Ribosomal protein L29 is a small component of the large (50S) subunit of the bacterial ribosome. The site considered here was a helical surface on which aliphatic side chains lay among charged ones, and its partner was a helical minibinder of 94 residues.

Target sequence: MIFGFFGKKREQQREERERLRQELTVEKEALSIELELLEKKLNFELESKENDRTTTLSRYPRRIVELRIQIDRIERKLKSLDES

Starting binder sequence: SFEERMIALLSEPKKQKILVDWIVILLEIFKKYVGPGDRIVADEIIEFLENVLKNGGATGEEVYNEIMKLADKFPSKRAKKLFMNVLKNLVANN

The predicted pose of the binder on its target:
């Protein structure tokens, strides 16, 4: 039946979009957890006199910036999926 | 491989302490993203890891296998996937 075929195809497209949304959400949450972890470690190491602050200042800030960029990209993809 | 890299990090006593401490903090943060049943499993992993920090003497393979065994208990497949993704990211950056 023509109507059954088109209805099934639209349902499959909605299911695929929802799976992508869920995958992007899990990815965003994983990056957010890593970001919070690195920010805590950076603050702890900057307060400690025993650590090599030169290595900390060069390594963690770069990864933190990368994470914020990646999170922003995912948020834009999620917004695009919601507007479609 | 993630398994080989993680076991290698956990097999060096100094790196084991550092990585285990990071995983404990990771799990405290992780608990904010999951439900009550998943938080119970996260606390079980934390308790095991705090015991590793206190007692020492665990091999890298023993620590890895116990973390993975406990992670299989997460009621939510979403929670296990989230934990594994964060853990893989942590290991890749070390």
């Amino acid at each position: 039946m023509i109507f059954g075929f088109f209805g099934k195809k639209r349902e499959q497209q909605r299911e695929e979009r929802e799976r992508l949304r869920q995958e992007l959400t899990v990815e965003k949450e994983a990056l957010s957890i890593e970001l919070e972890l690195l920010e805590k470690k950076l603050n702890f190491e900057l307060e400690s006199k025993e650590n090599d602050r030169t290595t900390t200042l060069s390594r963690y800030p770069r990864r933190i910036v990368e994470l914020r960029i990646q999170i922003d990209r995912i948020e834009r993809k999620l917004k695009s999926l919601d507007e479609s | 491989s993630f398994e080989e890299r993680m076991i290698a990090l956990l097999s060096e006593p100094k790196k084991q302490k550092i990585l285990v401490d990071w995983i404990v903090i990771l799990l405290e943060i992780f608990k904010k993203y999951v439900g009550p049943g998943d938080r119970i499993v996260a606390d079980e992993i934390i308790e095991f890891l705090e015991n590793v920090l206190k007692n020492g003497g665990a091999t890298g393979e023993e620590v890895y296998n116990e973390i993975m065994k406990l992670a299989d208990k997460f009621p939510s497949k979403r929670a296990k996937k989230l934990f594994m993704n964060v853990l893989k990211n942590l290991v890749a950056n070390n």

All structures and binding outcomes described here were computed, and none was measured experimentally. The starting binder met the target through its second and fifth helices. Each variant carried one binder substitution and was compared with the parent sequence, meaning the best design up to that point.

## Variant 1: Phe30Ile

Our model estimated that Phe30Ile diminished binding. The phenylalanine, in the second helix, had rested against target Ile33. A shorter, branched side chain may have filled that space less well, but the variant could not be placed reliably on the target. Phe30 was retained.

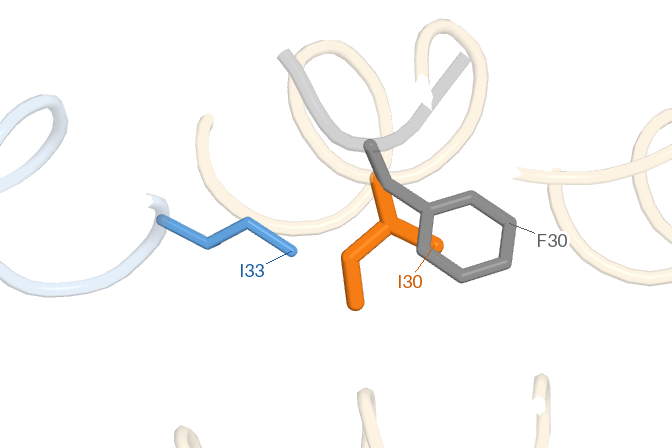
Phe30Ile beside target Ile33, with the old side chain in gray, the new one in orange and the target in blue. These views use one predicted model apiece and draw its polar contacts as dashes; the discussion ignores those that don't recur across predictions.

## Variant 2: Leu82Pro

After Leu82Pro, the predicted affinity was far lower. Leu82, in the fifth helix, had nestled among target Val26, Glu29, Ala30 and Ile33. No dependable complex emerged, but proline offers less nonpolar surface and lacks a backbone amide hydrogen, so it probably compromised both packing and helix.

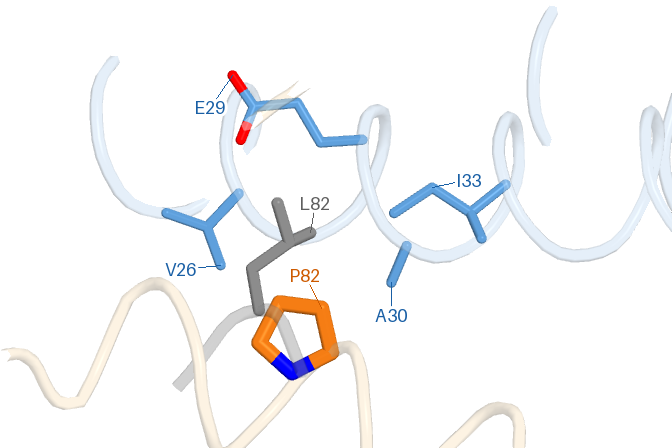
Leu82Pro with target Val26, Glu29, Ala30 and Ile33.

## Variant 3: Leu82Glu

Incorporating Leu82Glu was predicted to reduce affinity sharply. The binding geometry was uncertain, although a carboxylate in the leucine's place would presumably have been poorly solvated in this largely nonpolar patch and repelled by target Glu29.

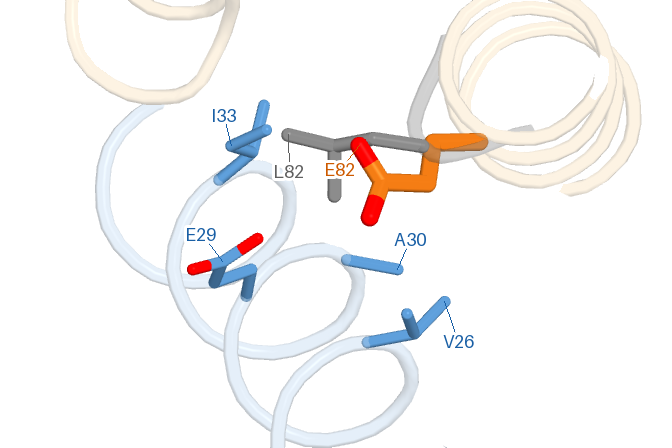
Leu82Glu with target Val26, Glu29, Ala30 and Ile33.

## Variant 4: Leu82Tyr

The model estimated that Leu82Tyr greatly weakened binding, again without a trustworthy arrangement of the two chains. The rigid phenolic ring may have been too large for the space that leucine occupied. Leu82 stayed in the parent sequence.

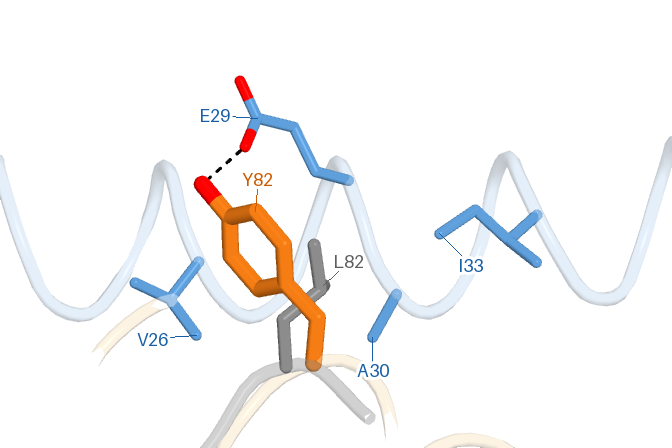
Leu82Tyr with target Val26, Glu29, Ala30 and Ile33.

## Variant 5: Leu26Trp

After Leu26Trp, the computed affinity was much lower. Leu26, in the second helix, had only grazed target Ile33 and Leu37. The indole's contacts could not be assigned, but the result suggested that light contact had not meant spare room. The substitution was dropped.

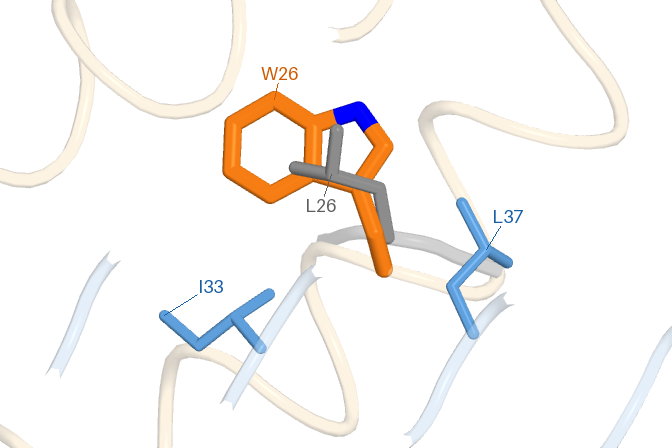
Leu26Trp with target Ile33 and Leu37.

## Variant 6: Asn93Phe

Incorporating Asn93Phe was predicted to boost affinity. Near the end of the fifth helix, the asparagine had formed a hydrogen bond with target Glu34 and lain against Arg63. Phenylalanine gave up that bond but packed against target Leu38, Arg59, Tyr60 and Arg63, with a backbone hydrogen bond to Arg59. The broader nonpolar contact probably outweighed the lost polar one, and Asn93Phe was carried forward.

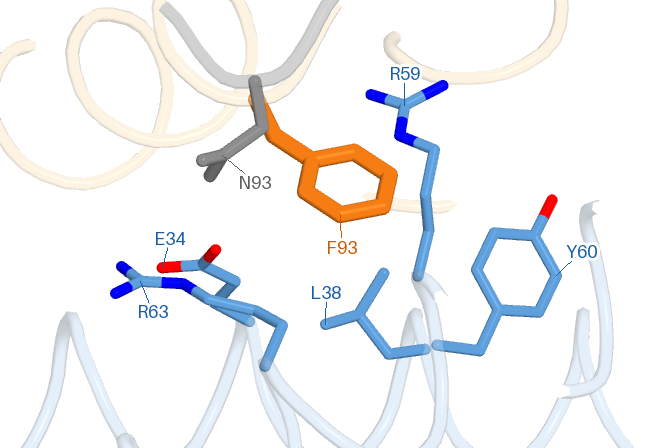
Asn93Phe with target Glu34, Leu38, Arg59, Tyr60 and Arg63.

## Variant 7: Val86Leu

Our model estimated that Val86Leu severely diminished binding. Val86, in the fifth helix, had sat against target Ala30 and Ile33. The variant had no well-defined binding mode, but helices can approach closely over an alanine, and the longer leucine may have held them apart. Valine was kept.

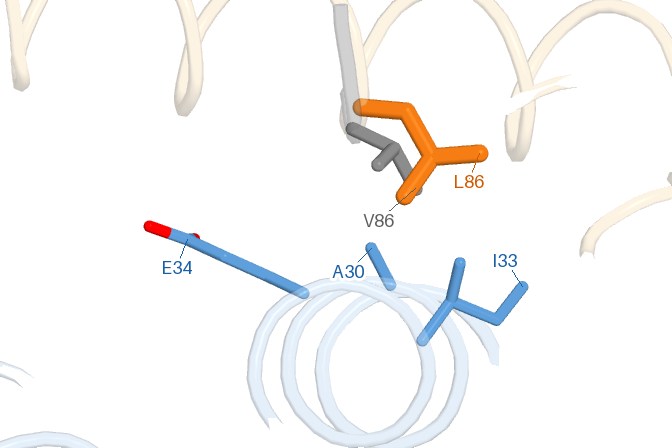
Val86Leu with target Ala30, Ile33 and Glu34.

## Variant 8: Arg78Val

After Arg78Val, the predicted affinity was about the same. This fifth-helix arginine had formed a salt bridge with target Glu29, whereas valine merely brushed target Gln22 and Val26. The bridge apparently contributed little net stability, as is common for ion pairs exposed to water. The parent sequence kept Arg78.

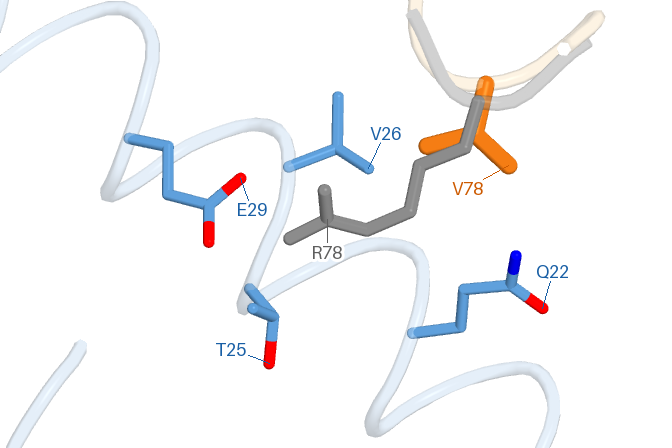
Arg78Val with target Gln22, Thr25, Val26 and Glu29.

## Variant 9: Tyr33Trp

Introducing Tyr33Trp was predicted to reduce affinity. In the second helix, tryptophan preserved the tyrosine's contacts with target Glu29 and Ile33 and added one with Ser32, but binder Phe30 lost its packing against target Ile33. The larger ring may have gained surface at its neighbor's expense, and it was not adopted.

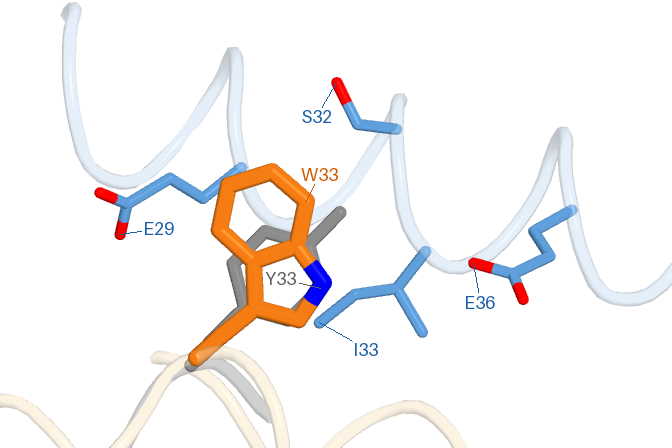
Tyr33Trp with target Glu29, Ser32, Ile33 and Glu36.

## Variant 10: Ile29Thr

The model estimated that Ile29Thr weakened binding greatly. From the second helix, Ile29 had spanned target Ile33, Glu36, Leu37 and Lys40, of which threonine reached only the first two. Binder Leu26 now packed against target Leu37, but this apparently could not compensate for a smaller, more polar residue at position 29. Isoleucine remained.

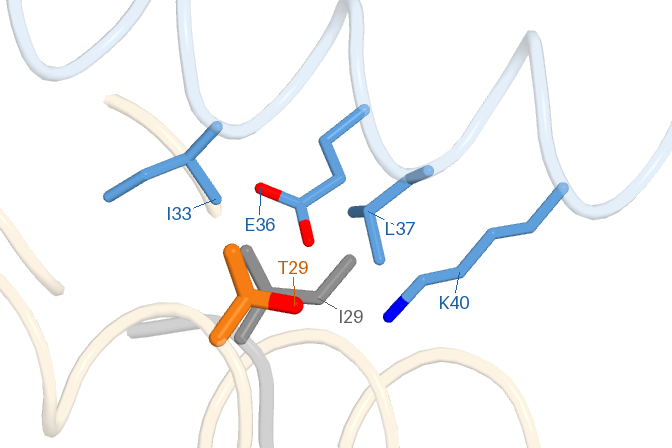
Ile29Thr with target Ile33, Glu36, Leu37 and Lys40.

## Variant 11: Ile40Lys

After Ile40Lys, the computed affinity was essentially unchanged. Neither side chain at this third-helix position made persistent contact with the target, which probably explained why a new charge was tolerated. The substitution was not carried forward.

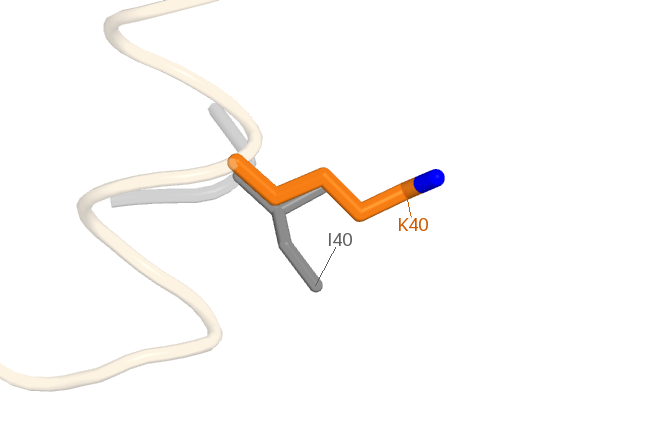
Ile40Lys, with no target residue near enough to be drawn.

## Variant 12: Trp22Gln

Incorporating Trp22Gln was predicted to raise affinity. The tryptophan, in the second helix, had packed against target Leu37, Leu38, Lys41 and Tyr60, while glutamine only skimmed Leu37 and Tyr60. Elsewhere, binder Leu90 gained packing against target Leu37, and binder Asn89 lost a hydrogen bond to target Glu34.

These contacts did not readily explain the gain. Relief of crowding was one possibility, since binder Phe93 also used target Leu38 and Tyr60. The parent sequence now carried Trp22Gln/Asn93Phe.

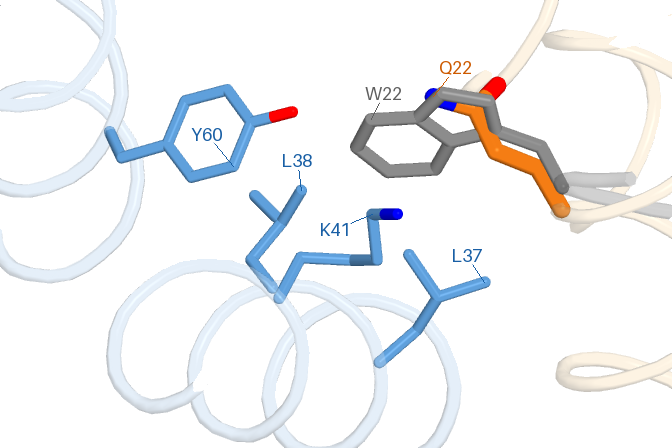
Trp22Gln with target Leu37, Leu38, Lys41 and Tyr60.

## Variant 13: Val86Leu

Our model estimated that Val86Leu greatly diminished binding in this parent sequence too. Leucine kept the valine's contacts with target Ala30 and Ile33, but binder Phe30 and Leu90 lost their packing against target Ile33 and Leu37, respectively. This was consistent with the longer side chain acting as a wedge, and Val86 was retained.

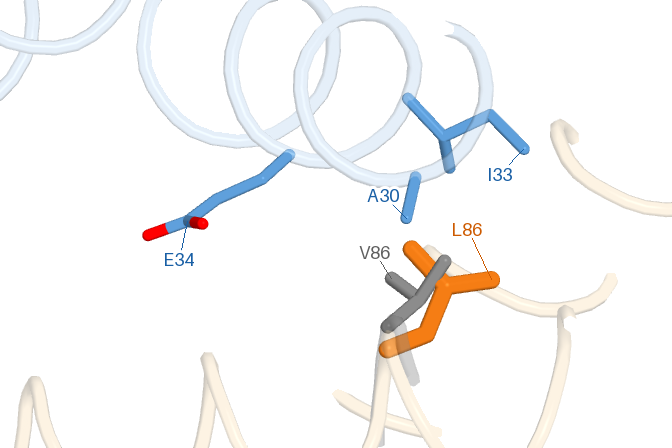
Val86Leu with target Ala30, Ile33 and Glu34.

## Variant 14: Leu26Ala

After Leu26Ala, the predicted affinity was higher. Like leucine, alanine made only glancing contact with target Ile33 and Leu37, and binder Leu90 ceased to pack against Leu37, so no new contact accounted for the gain. Alanine's small size and high helix propensity may have helped the second helix settle. Leu26Ala joined the parent sequence.

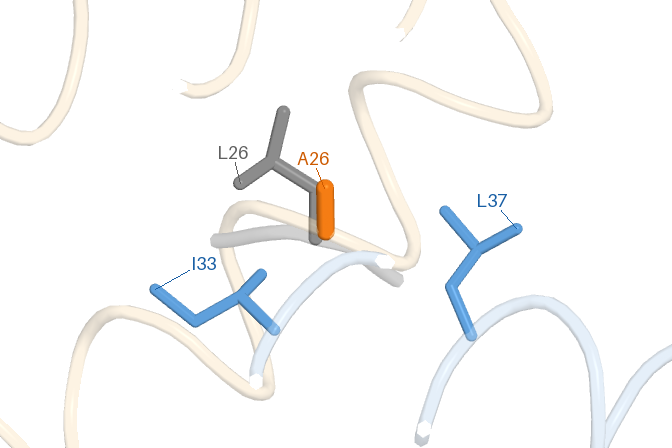
Leu26Ala with target Ile33 and Leu37.

## Variant 15: Ala26Phe

Introducing Ala26Phe was predicted to lower affinity. The ring packed against target Ile33, which alanine had scarcely reached, while binder Asn89 regained its hydrogen bond to target Glu34 and binder Leu90 its contact with target Leu37. Added contacts thus did not track the outcome. Together with the tryptophan and leucine results, this suggested a cost for bulk at position 26, where alanine stayed.

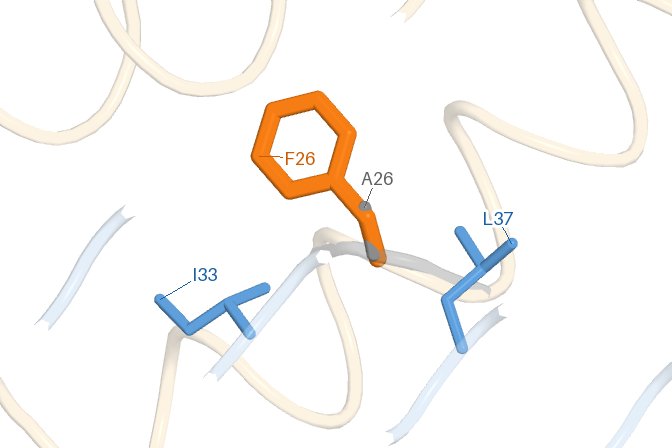
Ala26Phe with target Ile33 and Leu37.

## Variant 16: Leu90Tyr

The model estimated that Leu90Tyr severely weakened binding. Leu90, in the fifth helix, had lightly touched target Glu34 and Leu37. Tyrosine packed against both and formed a hydrogen bond to the Glu34 backbone, but binder Arg78 lost its packing against target Val26. The ring may have tilted the helix, although the contacts alone did not explain so large an effect. Leucine was kept.

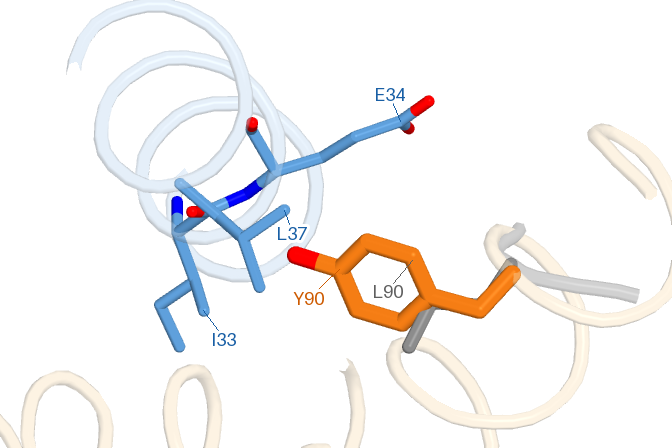
Leu90Tyr with target Ile33, Glu34 and Leu37.

## Variant 17: Asp21Ile

After Asp21Ile, the computed affinity was lower. The second-helix aspartate had formed a salt bridge with target Lys41, which isoleucine hardly touched, and binder Gln22 lost the packing it had by then made against target Leu37. Charge pairing appeared useful at this end of the site, and Asp21 remained.

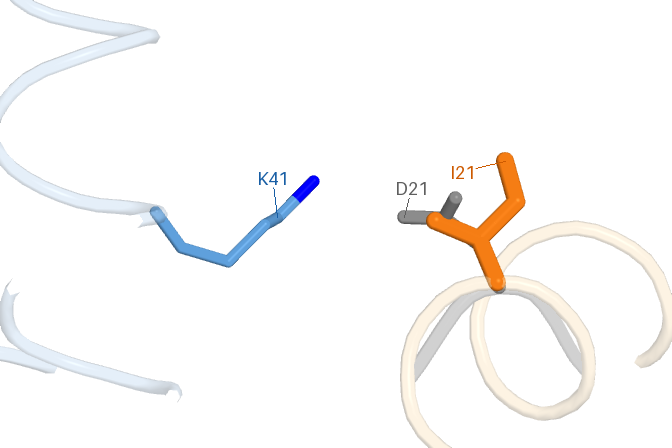
Asp21Ile with target Lys41.

## Variant 18: Leu82Ala

Incorporating Leu82Ala was predicted to reduce affinity greatly. Alanine made only marginal contact with target Val26, Glu29 and Ala30 and, unlike leucine, did not reach Ile33. Because alanine suits a helix, the loss most likely reflected an unfilled space. Leu82 was again retained.

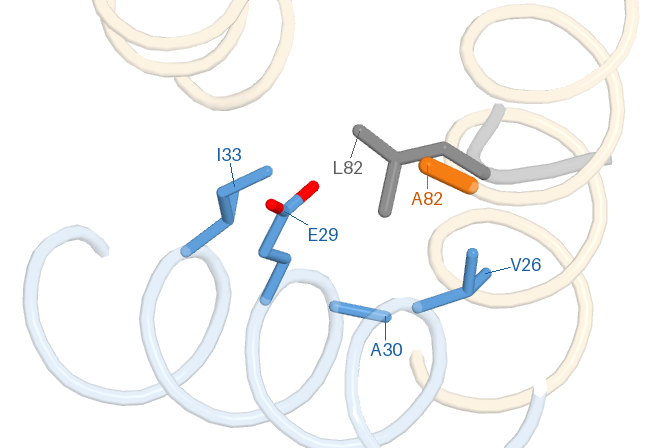
Leu82Ala with target Val26, Glu29, Ala30 and Ile33.

## Variant 19: Arg78Lys

Our model estimated that Arg78Lys left binding about the same. Lysine preserved the salt bridge with target Glu29 but not the arginine's packing against Val26. As with valine, the position appeared tolerant, and the parent sequence was unchanged.

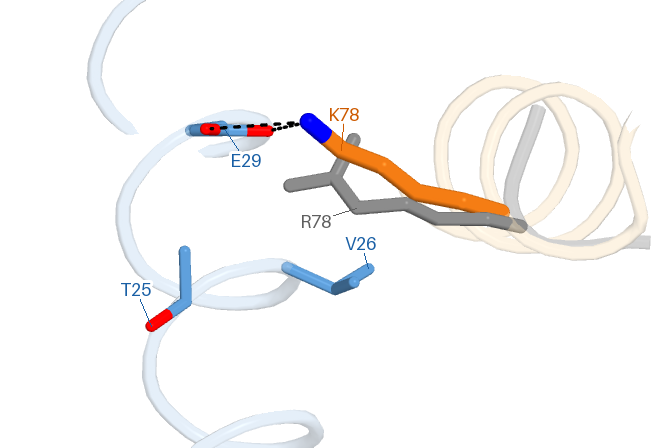
Arg78Lys with target Thr25, Val26 and Glu29.

## The final design

The best design was variant 14, carrying Trp22Gln/Leu26Ala/Asn93Phe. It was predicted to bind far better than the starting sequence, and its interface was modelled with confidence.

Final binder sequence: SFEERMIALLSEPKKQKILVDQIVIALEIFKKYVGPGDRIVADEIIEFLENVLKNGGATGEEVYNEIMKLADKFPSKRAKKLFMNVLKNLVAFN

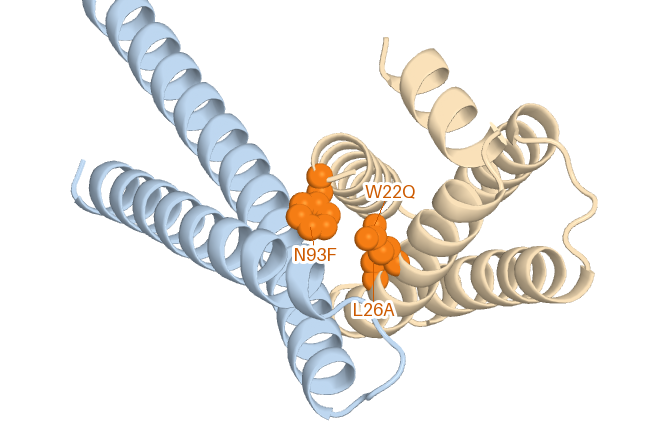
The final complex, with the target in pale blue, the binder in pale orange and the side chains that differ from the start as orange spheres.

## What the target asked of a binder

The predictions favored closely fitted nonpolar side chains along the strip formed by target Val26, Ala30, Ile33 and Leu37. Binder Ile29, Leu82 and Val86 appeared central, since every replacement tried for them brought a large predicted loss. Binder Phe30 and Tyr33 added aromatic cover around target Ile33, and phenylalanine at binder position 93 extended the interface to target Leu38 and Tyr60 beside Arg63.

Among the binder's charged residues, the predictions favored Asp21 opposite target Lys41, whereas position 78 accepted arginine, lysine or valine. Binder Lys32 paired with target Glu36 but was never varied.

Elsewhere on the binder, the model preferred less bulk, with alanine at position 26 and, in the presence of Phe93, glutamine over tryptophan at 22. It disfavored the larger side chains tried at 26, 33, 82, 86 and 90, even when they added contacts, as well as smaller or more polar residues at 29 and 82 and proline at 82.